The target is a DUF6455 family protein from an unclassified Cognatishimia, possibly a single domain of it: MPDRETLQKHVYLFDTMSEKLGHDMQQHTLDGDVSIDALTNAVVRCSQCGHADDCAAKLNAARNLSQPPAYCQNKALFKTL

The starting binder is a nanobody, numbered sequentially along its chain: QVQLVESGGGLVQAGGSLKVSCAASGRIWSPFNMAWFRQAPGKEREFVSGITWDGGTLYADSVKGRFTISRDNTKNTVSLQMDSLKPEDTAVYYCAAIFVLYALSSDEEDYDYWGQGTQVTVSS

Folding the sequences together gives this model.
């Protein structure tokens, strides 16, 4: 399990990626499209990505994204939505 | 940025009731577990109550049976109904949040987001 500071950073990156891709994850959980366990696993996967600085830079540069960066550990999750 | 905003504080007589609410504003895309803390003058901030995204609740012993926490996930709000209020409940009440991966905690250091607080004053 990554340390707390790392998880906090990746909650932010995951939230921002979801936003730029056009996904409201809270609404997805209310609709039953995504479980709490799936979100927890998604953040843990994000924390295991070695590209956090590049990811942050891409997210800061883009108003919207049509797809996540190729290295994103959550590509499969975003495709199901 | 996530911002938590408390409301509903005020002055109430002992034995009375008051409801405080916490609304999340700004960009919030992940579910949060949420808690209320309070701080009386000259005292440390203390845990009051918490609620998970799924509706599980936790209460400090000093408020069990008198306070009820609830949430409306469609409005991203959490409320604390405070009944049978006592002068020792006088405090600034703070709303706090943490990503759902983390369990509710009585330790204020475990929470990532905080509101500015709302004053509750219980007169005798």
């Amino acid at each position: 399990m990554p340390d707390r500071e790392t998880l906090q950073k990746h909650v932010y990156l995951f939230d921002t990626m979801s936003e730029k891709l056009g996904h409201d994850m809270q609404q997805h959980t209310l609709d039953g499209d995504v479980s709490i366990d799936a979100l927890t696993n998604a953040v843990v996967r994000c924390s295991q990505c070695g590209h956090a600085d590049d990811c942050a830079a891409k997210l800061n540069a883009a108003r919207n994204l049509s797809q996540p960066p190729a290295y994103c550990q959550n590509k499969a999750l975003f495709k199901t939505l | 940025q996530v911002q938590l905003v408390e409301s509903g504080g005020g002055l109430v007589q002992a034995g009375g009731s008051l409801k405080v609410s916490c609304a999340a504003s700004g960009r919030i895309w992940s579910p949060f577990n949420m808690a209320w803390f309070r701080q009386a003058p000259g005292k440390e901030r203390e845990f009051v109550s918490g609620i998970t995204w799924d509706g599980g609740t936790l209460y400090a012993d000093s408020v069990k049976g008198r306070f009820t926490i609830s949430r409306d996930n469609t409005k991203n709000t959490v409320s604390l109904q405070m009944d049978s209020l006592k002068p020792e409940d006088t405090a600034v009440y703070y709303c706090a949040a943490i990503f759902v991966l983390y369990a509710l905690s009585s330790d204020e250091e475990d929470y990532d987001y905080w509101g500015q607080g709302t004053q509750v004053t219980v007169s005798s």

All structures here are predicted, and each effect reflects a computed assessment of the interface rather than a measurement.

## Step 1: F99A, L101A, D112G

Modeling suggests that with F99A, L101A and D112G the binder loses affinity. In the parent, the best design so far, these CDR3 residues all meet the target: F99 packs against V11, T40 and V43, L101 against T40, and D112 pairs with R4 and hydrogen-bonds to Q8. The variant has no reliable pose, plausibly because such small replacements give up both nonpolar surface and charge.

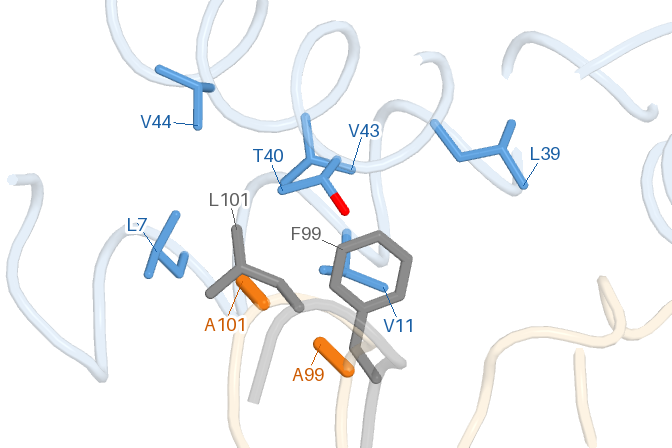
F99A and L101A near target V11, T40 and V43, with old side chains gray, new ones orange and target residues blue. The close-ups each come from a single predicted structure, whose polar contacts are dashed; the text follows the consensus of the predictions, so the two can differ.

## Step 2: R27Y, F99M, E109H

With R27Y, F99M and E109H, predicted binding comes out weaker than the parent's. Tyrosine cannot keep R27's salt bridge to target E19, and methionine lacks F99's flat ring, while E109 only grazed target R4. The pose is uncertain, leaving the cause open.

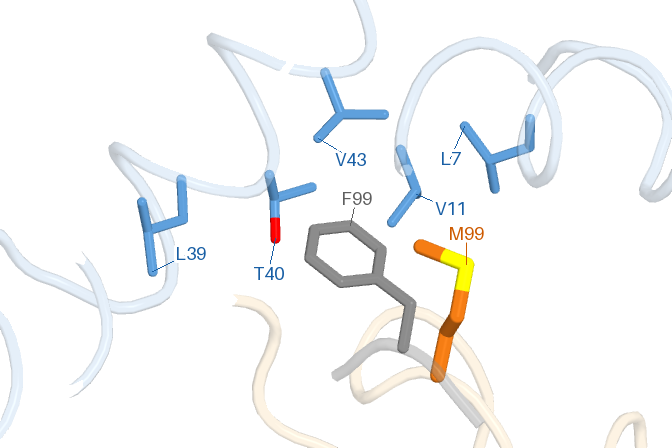
F99M beside target L7, V11, T40 and V43.

## Step 3: P31R, F99S, D110Y

From what the model says, P31R, F99S and D110Y likely diminish binding greatly. No dependable pose emerges. A charge where P31 met target I36 and L39, and a small polar group replacing F99, probably both suit this nonpolar surface poorly.

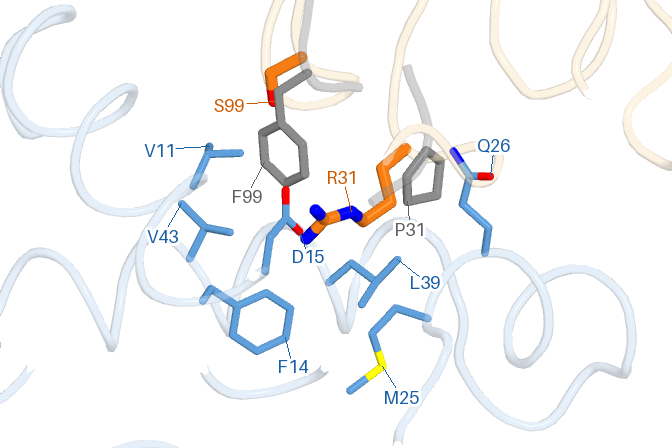
P31R and F99S laid onto the parent's pose, near target V11, Q26, L39 and V43.

## Step 4: P31L, V100I

Adding P31L and V100I is expected to make binding tighter. In CDR1, L31 keeps proline's contacts with target I36 and L39 but leaves Q26, while residue 100 moves from target I36 to T40. The pose shifts: binder I28 gains target D15 and M25, and W29 leaves D15, E19 and H23. Larger aliphatic side chains may seat the loops better, though neither is tested alone. This becomes the parent.

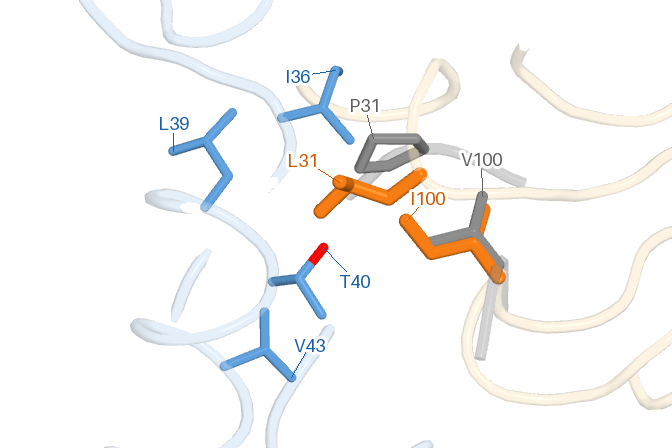
P31L and V100I near target I36, L39 and T40, with the old binder laid onto the new pose.

## Step 5: W53Y, D110E

For W53Y with D110E, the computed verdict is inconsequential. Tyrosine rests on target I36 as tryptophan did. The longer E110 adds a salt bridge to target R4 with no evident benefit, and the parent stays.

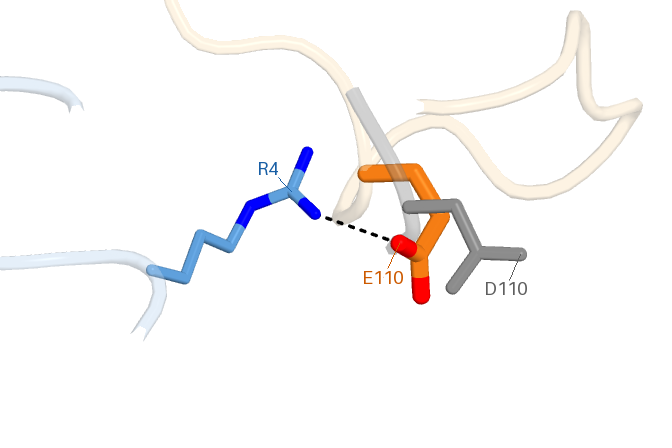
D110E beside target R4.

## Step 6: I28T, N33H, I100V

Given I28T, N33H and I100V, the binder is predicted to bind no differently. T28 gives up packing on target F14 but hydrogen-bonds to D15, perhaps an even trade. V100 only brushes the target, and residue 33 has no stable contact either way.

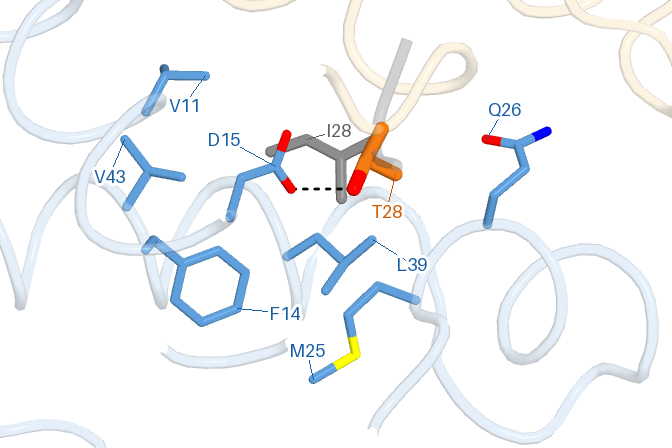
I28T among target F14, D15, M25 and Q26.

## Step 7: I100V, Y102F, D110E

Modeling suggests that with I100V, Y102F and D110E the binder retains its affinity. F102 lies against target R4 and L7 just as tyrosine did, so the hydroxyl seems dispensable. E110 again pairs with target R4, while V100 loosens its hold on T40.

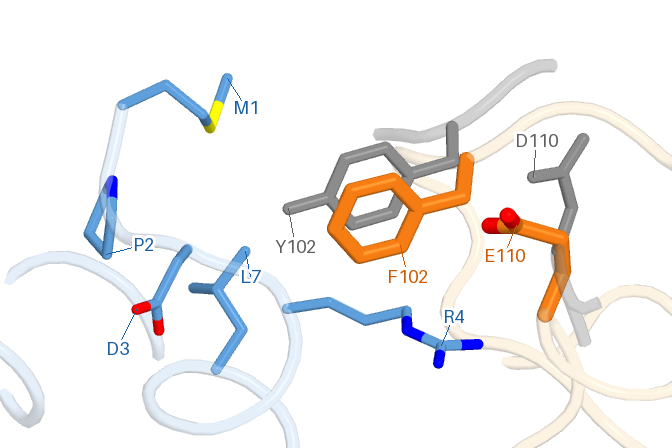
Y102F and D110E near target R4 and L7.

## Step 8: W29Y, L31W

With W29Y and L31W, predicted binding comes out weaker. The parent's W29 lies on target Q26, and L31 on I36 and L39. Tryptophan may be too bulky at 31, but without a trustworthy pose that remains a guess.

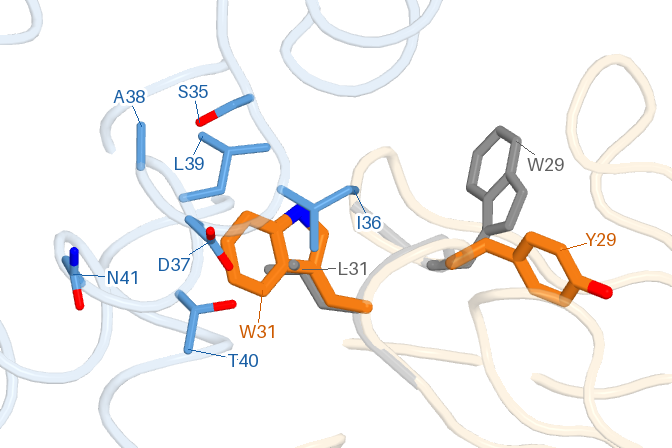
L31W and W29Y laid onto the parent's pose, with target I36, L39 and T40.

## Step 9: R27I, S30H, I100P

According to the model, R27I, S30H and I100P likely diminish binding. I27 loses arginine's packing on the target's acidic D15 and E19, and P100 scarcely reaches T40. H30 finds new contacts with target T29 and I36 but drops serine's hydrogen bonds to Q26, apparently too little compensation.

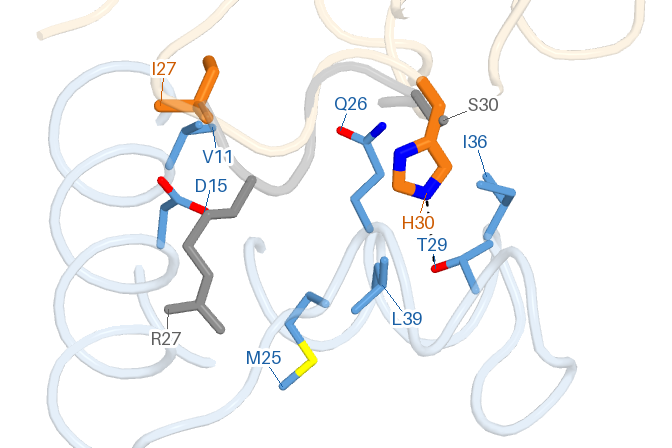
R27I and S30H near target D15, Q26, T29 and I36.

## Step 10: F32I, Y102H, Y113F

Introducing F32I, Y102H and Y113F is expected to make binding much weaker. The changes remove a ring from target V11, put a more polar one beside R4 and L7, and strip a hydroxyl near Q8. The model cannot place the variant reliably, so their separate effects are unknown.

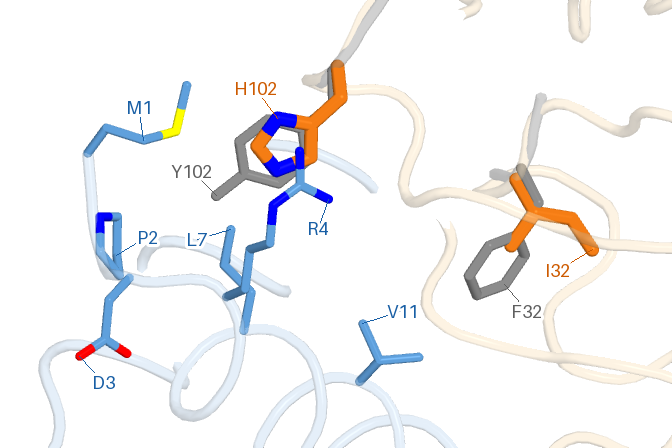
Y102H and F32I laid onto the parent's pose, near target R4, L7 and V11.

## Step 11: W53S, Y102F

For W53S with Y102F, the computed verdict is beneficial. F102 keeps target R4 and L7. The small S53 in CDR2 nearly lets go of target I36, while binder S30 gains I36 and L31 gains T40, although D112 loses its salt bridge. Removing tryptophan may give CDR1 room to settle, but W53S is not tested alone. Both mutations carry forward.

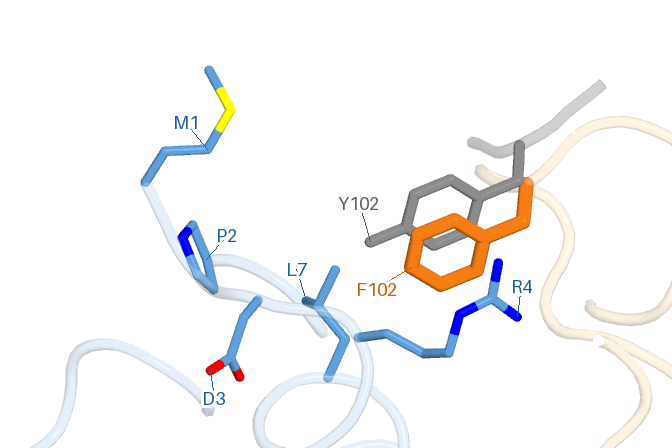
Y102F against target R4 and L7.

## Step 12: I28L, N33H, D110E

Given I28L, N33H and D110E, the binder is predicted to bind worse. L28 meets the same target residues as isoleucine, F14, D15 and M25, and H33 makes no lasting contact. Binder R27, E110 and D112 all gain salt bridges, yet W29 slips off target Q26 and L31 off T40. The lost packing may matter more than the added charge pairs.

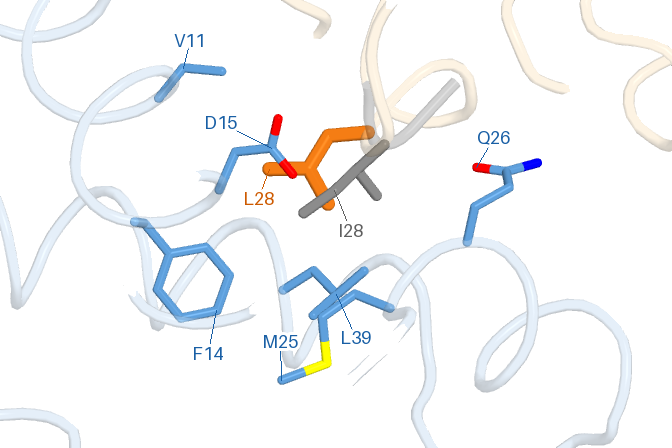
I28L beside target F14, D15 and M25.

## Step 13: I28L, W29V, S30I

Modeling suggests that with I28L, W29V and S30I the binder gains a great deal of affinity. L28 now reaches target V11 and Q26 as well as F14, D15 and M25. V29 and I30 keep the backbone hydrogen bonds to target Q26, and I30 packs on Q26 and I36. Binder R27 gains a salt bridge to target E19, and framework N76 a hydrogen bond to Q26.

I28L also appeared in the previous step, so its fit probably depends on its neighbors. This trio becomes the parent.

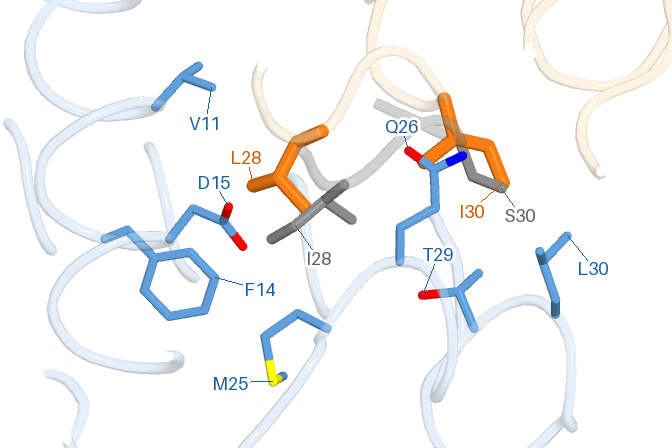
I28L and S30I near target V11, F14, M25 and Q26.

## Step 14: G56S, D110E

With G56S and D110E, predicted binding comes out about equal to the parent's. Residue 56 has no steady contact before or after. E110 once more bridges to target R4, perhaps gaining little because exposed charges are already well solvated. Neither mutation is kept.

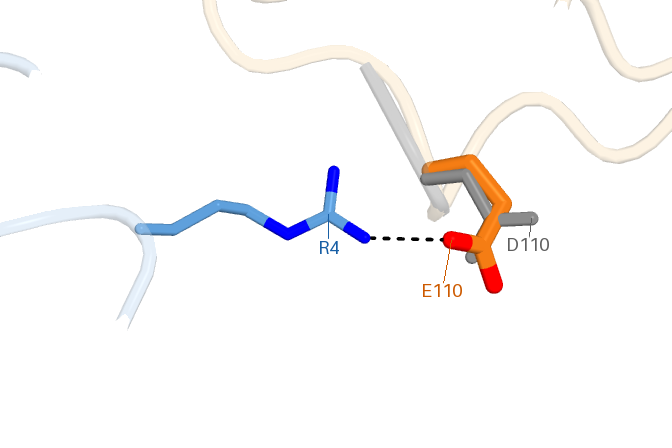
D110E next to target R4.

## Step 15: L28H, I30Q

From what the model says, L28H and I30Q likely diminish binding sharply, and no convincing pose remains. Both put polar groups where aliphatic ones packed, at target V11, F14 and M25 and at I36. Burying such groups is costly without suitable partners, which may explain the drop.

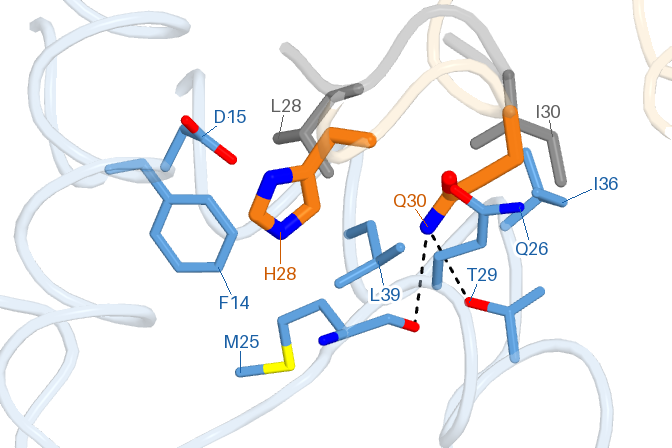
L28H and I30Q near target F14, M25, Q26 and I36.

## Step 16: L28I, F32I

Adding L28I and F32I is expected to make binding far weaker. Isoleucine at 28, branched closer to the backbone, keeps only target F14 and D15, and I32 loses V11. Binder R27 also leaves target Y12 and T16. Shape, and not just hydrophobicity, seems to matter here.

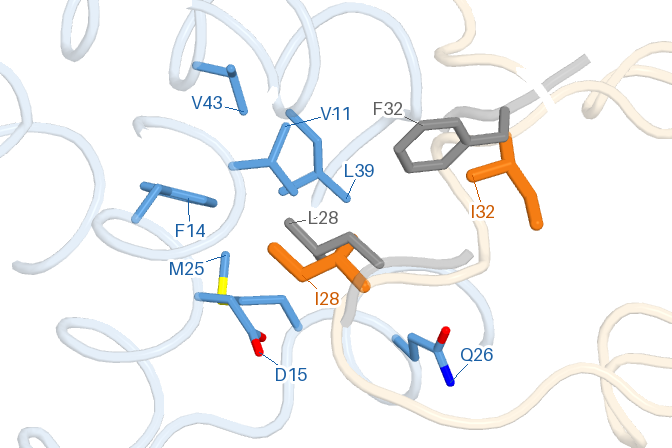
L28I and F32I near target V11, F14, D15 and M25.

## Step 17: L28F, Y113L

For L28F with Y113L, the computed verdict is strongly detrimental. F28 keeps most of leucine's contacts but loses target Q26, and neighboring R27 stops packing on Y12, D15 and T16, as though the ring displaces the loop. L113 cannot make tyrosine's hydrogen bond to target Q8.

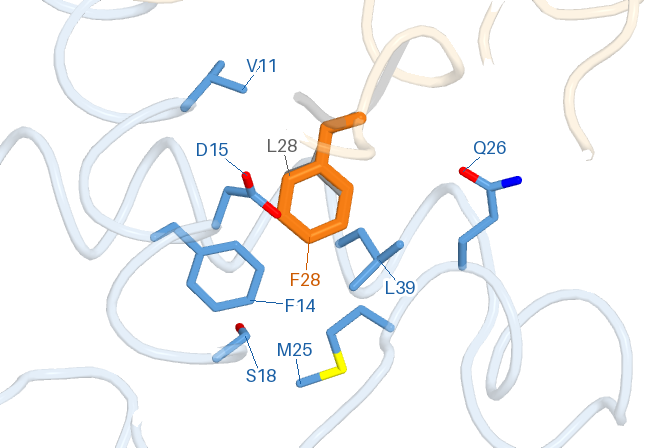
L28F among target V11, F14, D15 and M25.

## Step 18: L101R, D110Y

Given L101R and D110Y, the binder is predicted to bind far worse. R101 still packs on target M1 and T40, and Y110 makes a backbone hydrogen bond to R4. The contacts do not explain the drop, though added positive charge near the target's R4 could be unfavorable.

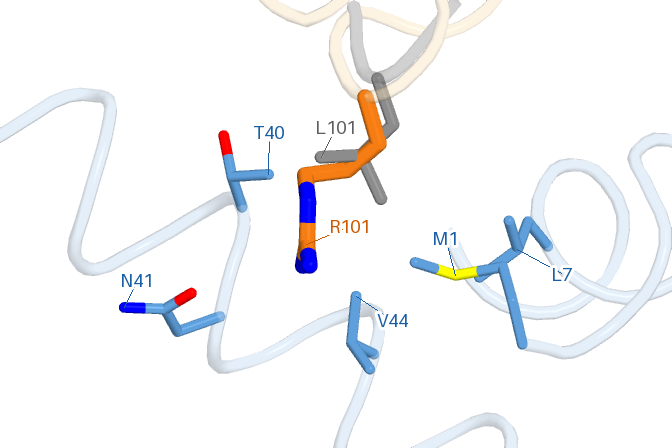
L101R near target M1, L7 and T40.

## Step 19: R27M, Y113S

Modeling suggests that with R27M and Y113S the binder loses much of its affinity. M27 keeps only target Y12, giving up the salt bridges to D15 and E19 and the hydrogen bond to T16, while S113 hardly reaches Q8. Binder V29 and I30 also lose their backbone bonds to target Q26, so arginine may help hold CDR1 in place.

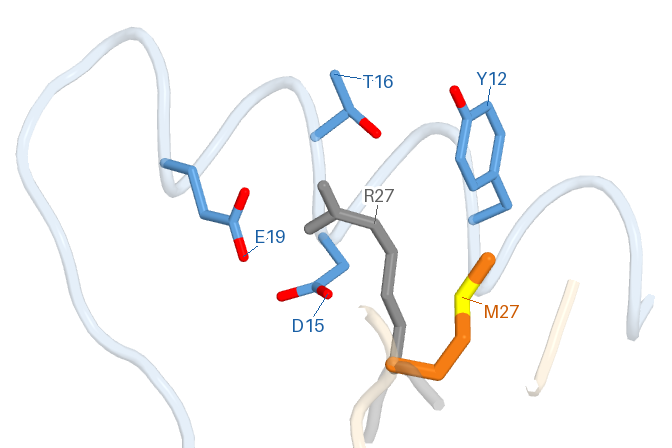
R27M near target Y12, D15, T16 and E19.

## What the predictions favor

The best design comes from step 13 and carries I28L, W29V, S30I, P31L, W53S, V100I and Y102F. It has a confidently modeled interface and is predicted to bind far better than the start: QVQLVESGGGLVQAGGSLKVSCAASGRLVILFNMAWFRQAPGKEREFVSGITSDGGTLYADSVKGRFTISRDNTKNTVSLQMDSLKPEDTAVYYCAAIFILFALSSDEEDYDYWGQGTQVTVSS

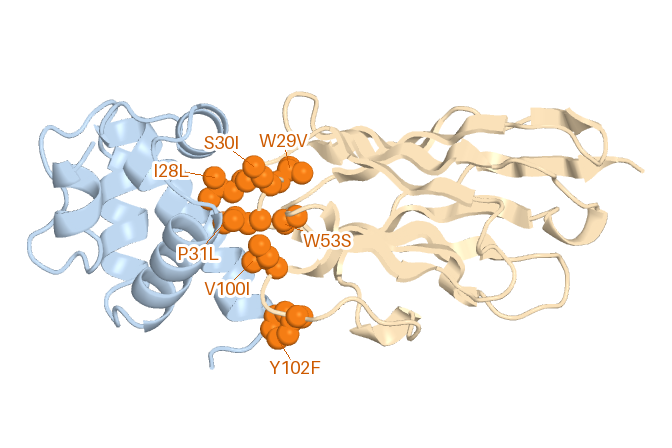
The final complex, with the target pale blue, the binder pale orange and side chains that differ from the start as orange spheres.

In CDR1, the predictions favor arginine at 27 facing target D15 and E19, followed by a nonpolar stretch. Leucine at 28 fits against target V11, F14 and M25 when accompanied by V29 and I30, whose backbones bond to target Q26. Binder I30, L31 and F32 cover target I36, L39 and V11, and a small side chain suffices at 53.

In CDR3, they favor phenylalanines at 99 and 102 along target R4, L7, V11 and V43, aliphatic residues at 100 and 101 over T40, and D112 and Y113 as polar partners for Q8, with D112 also pairing with R4.

They disfavor designs that lose R27, F32, F99 or Y113, put charge at 31 or 101, add a bulky ring at 28 or 31, or make both 28 and 30 polar. An extra salt bridge from 110 brings no predicted gain. Because mutations always came in groups, these preferences are inferences about combinations.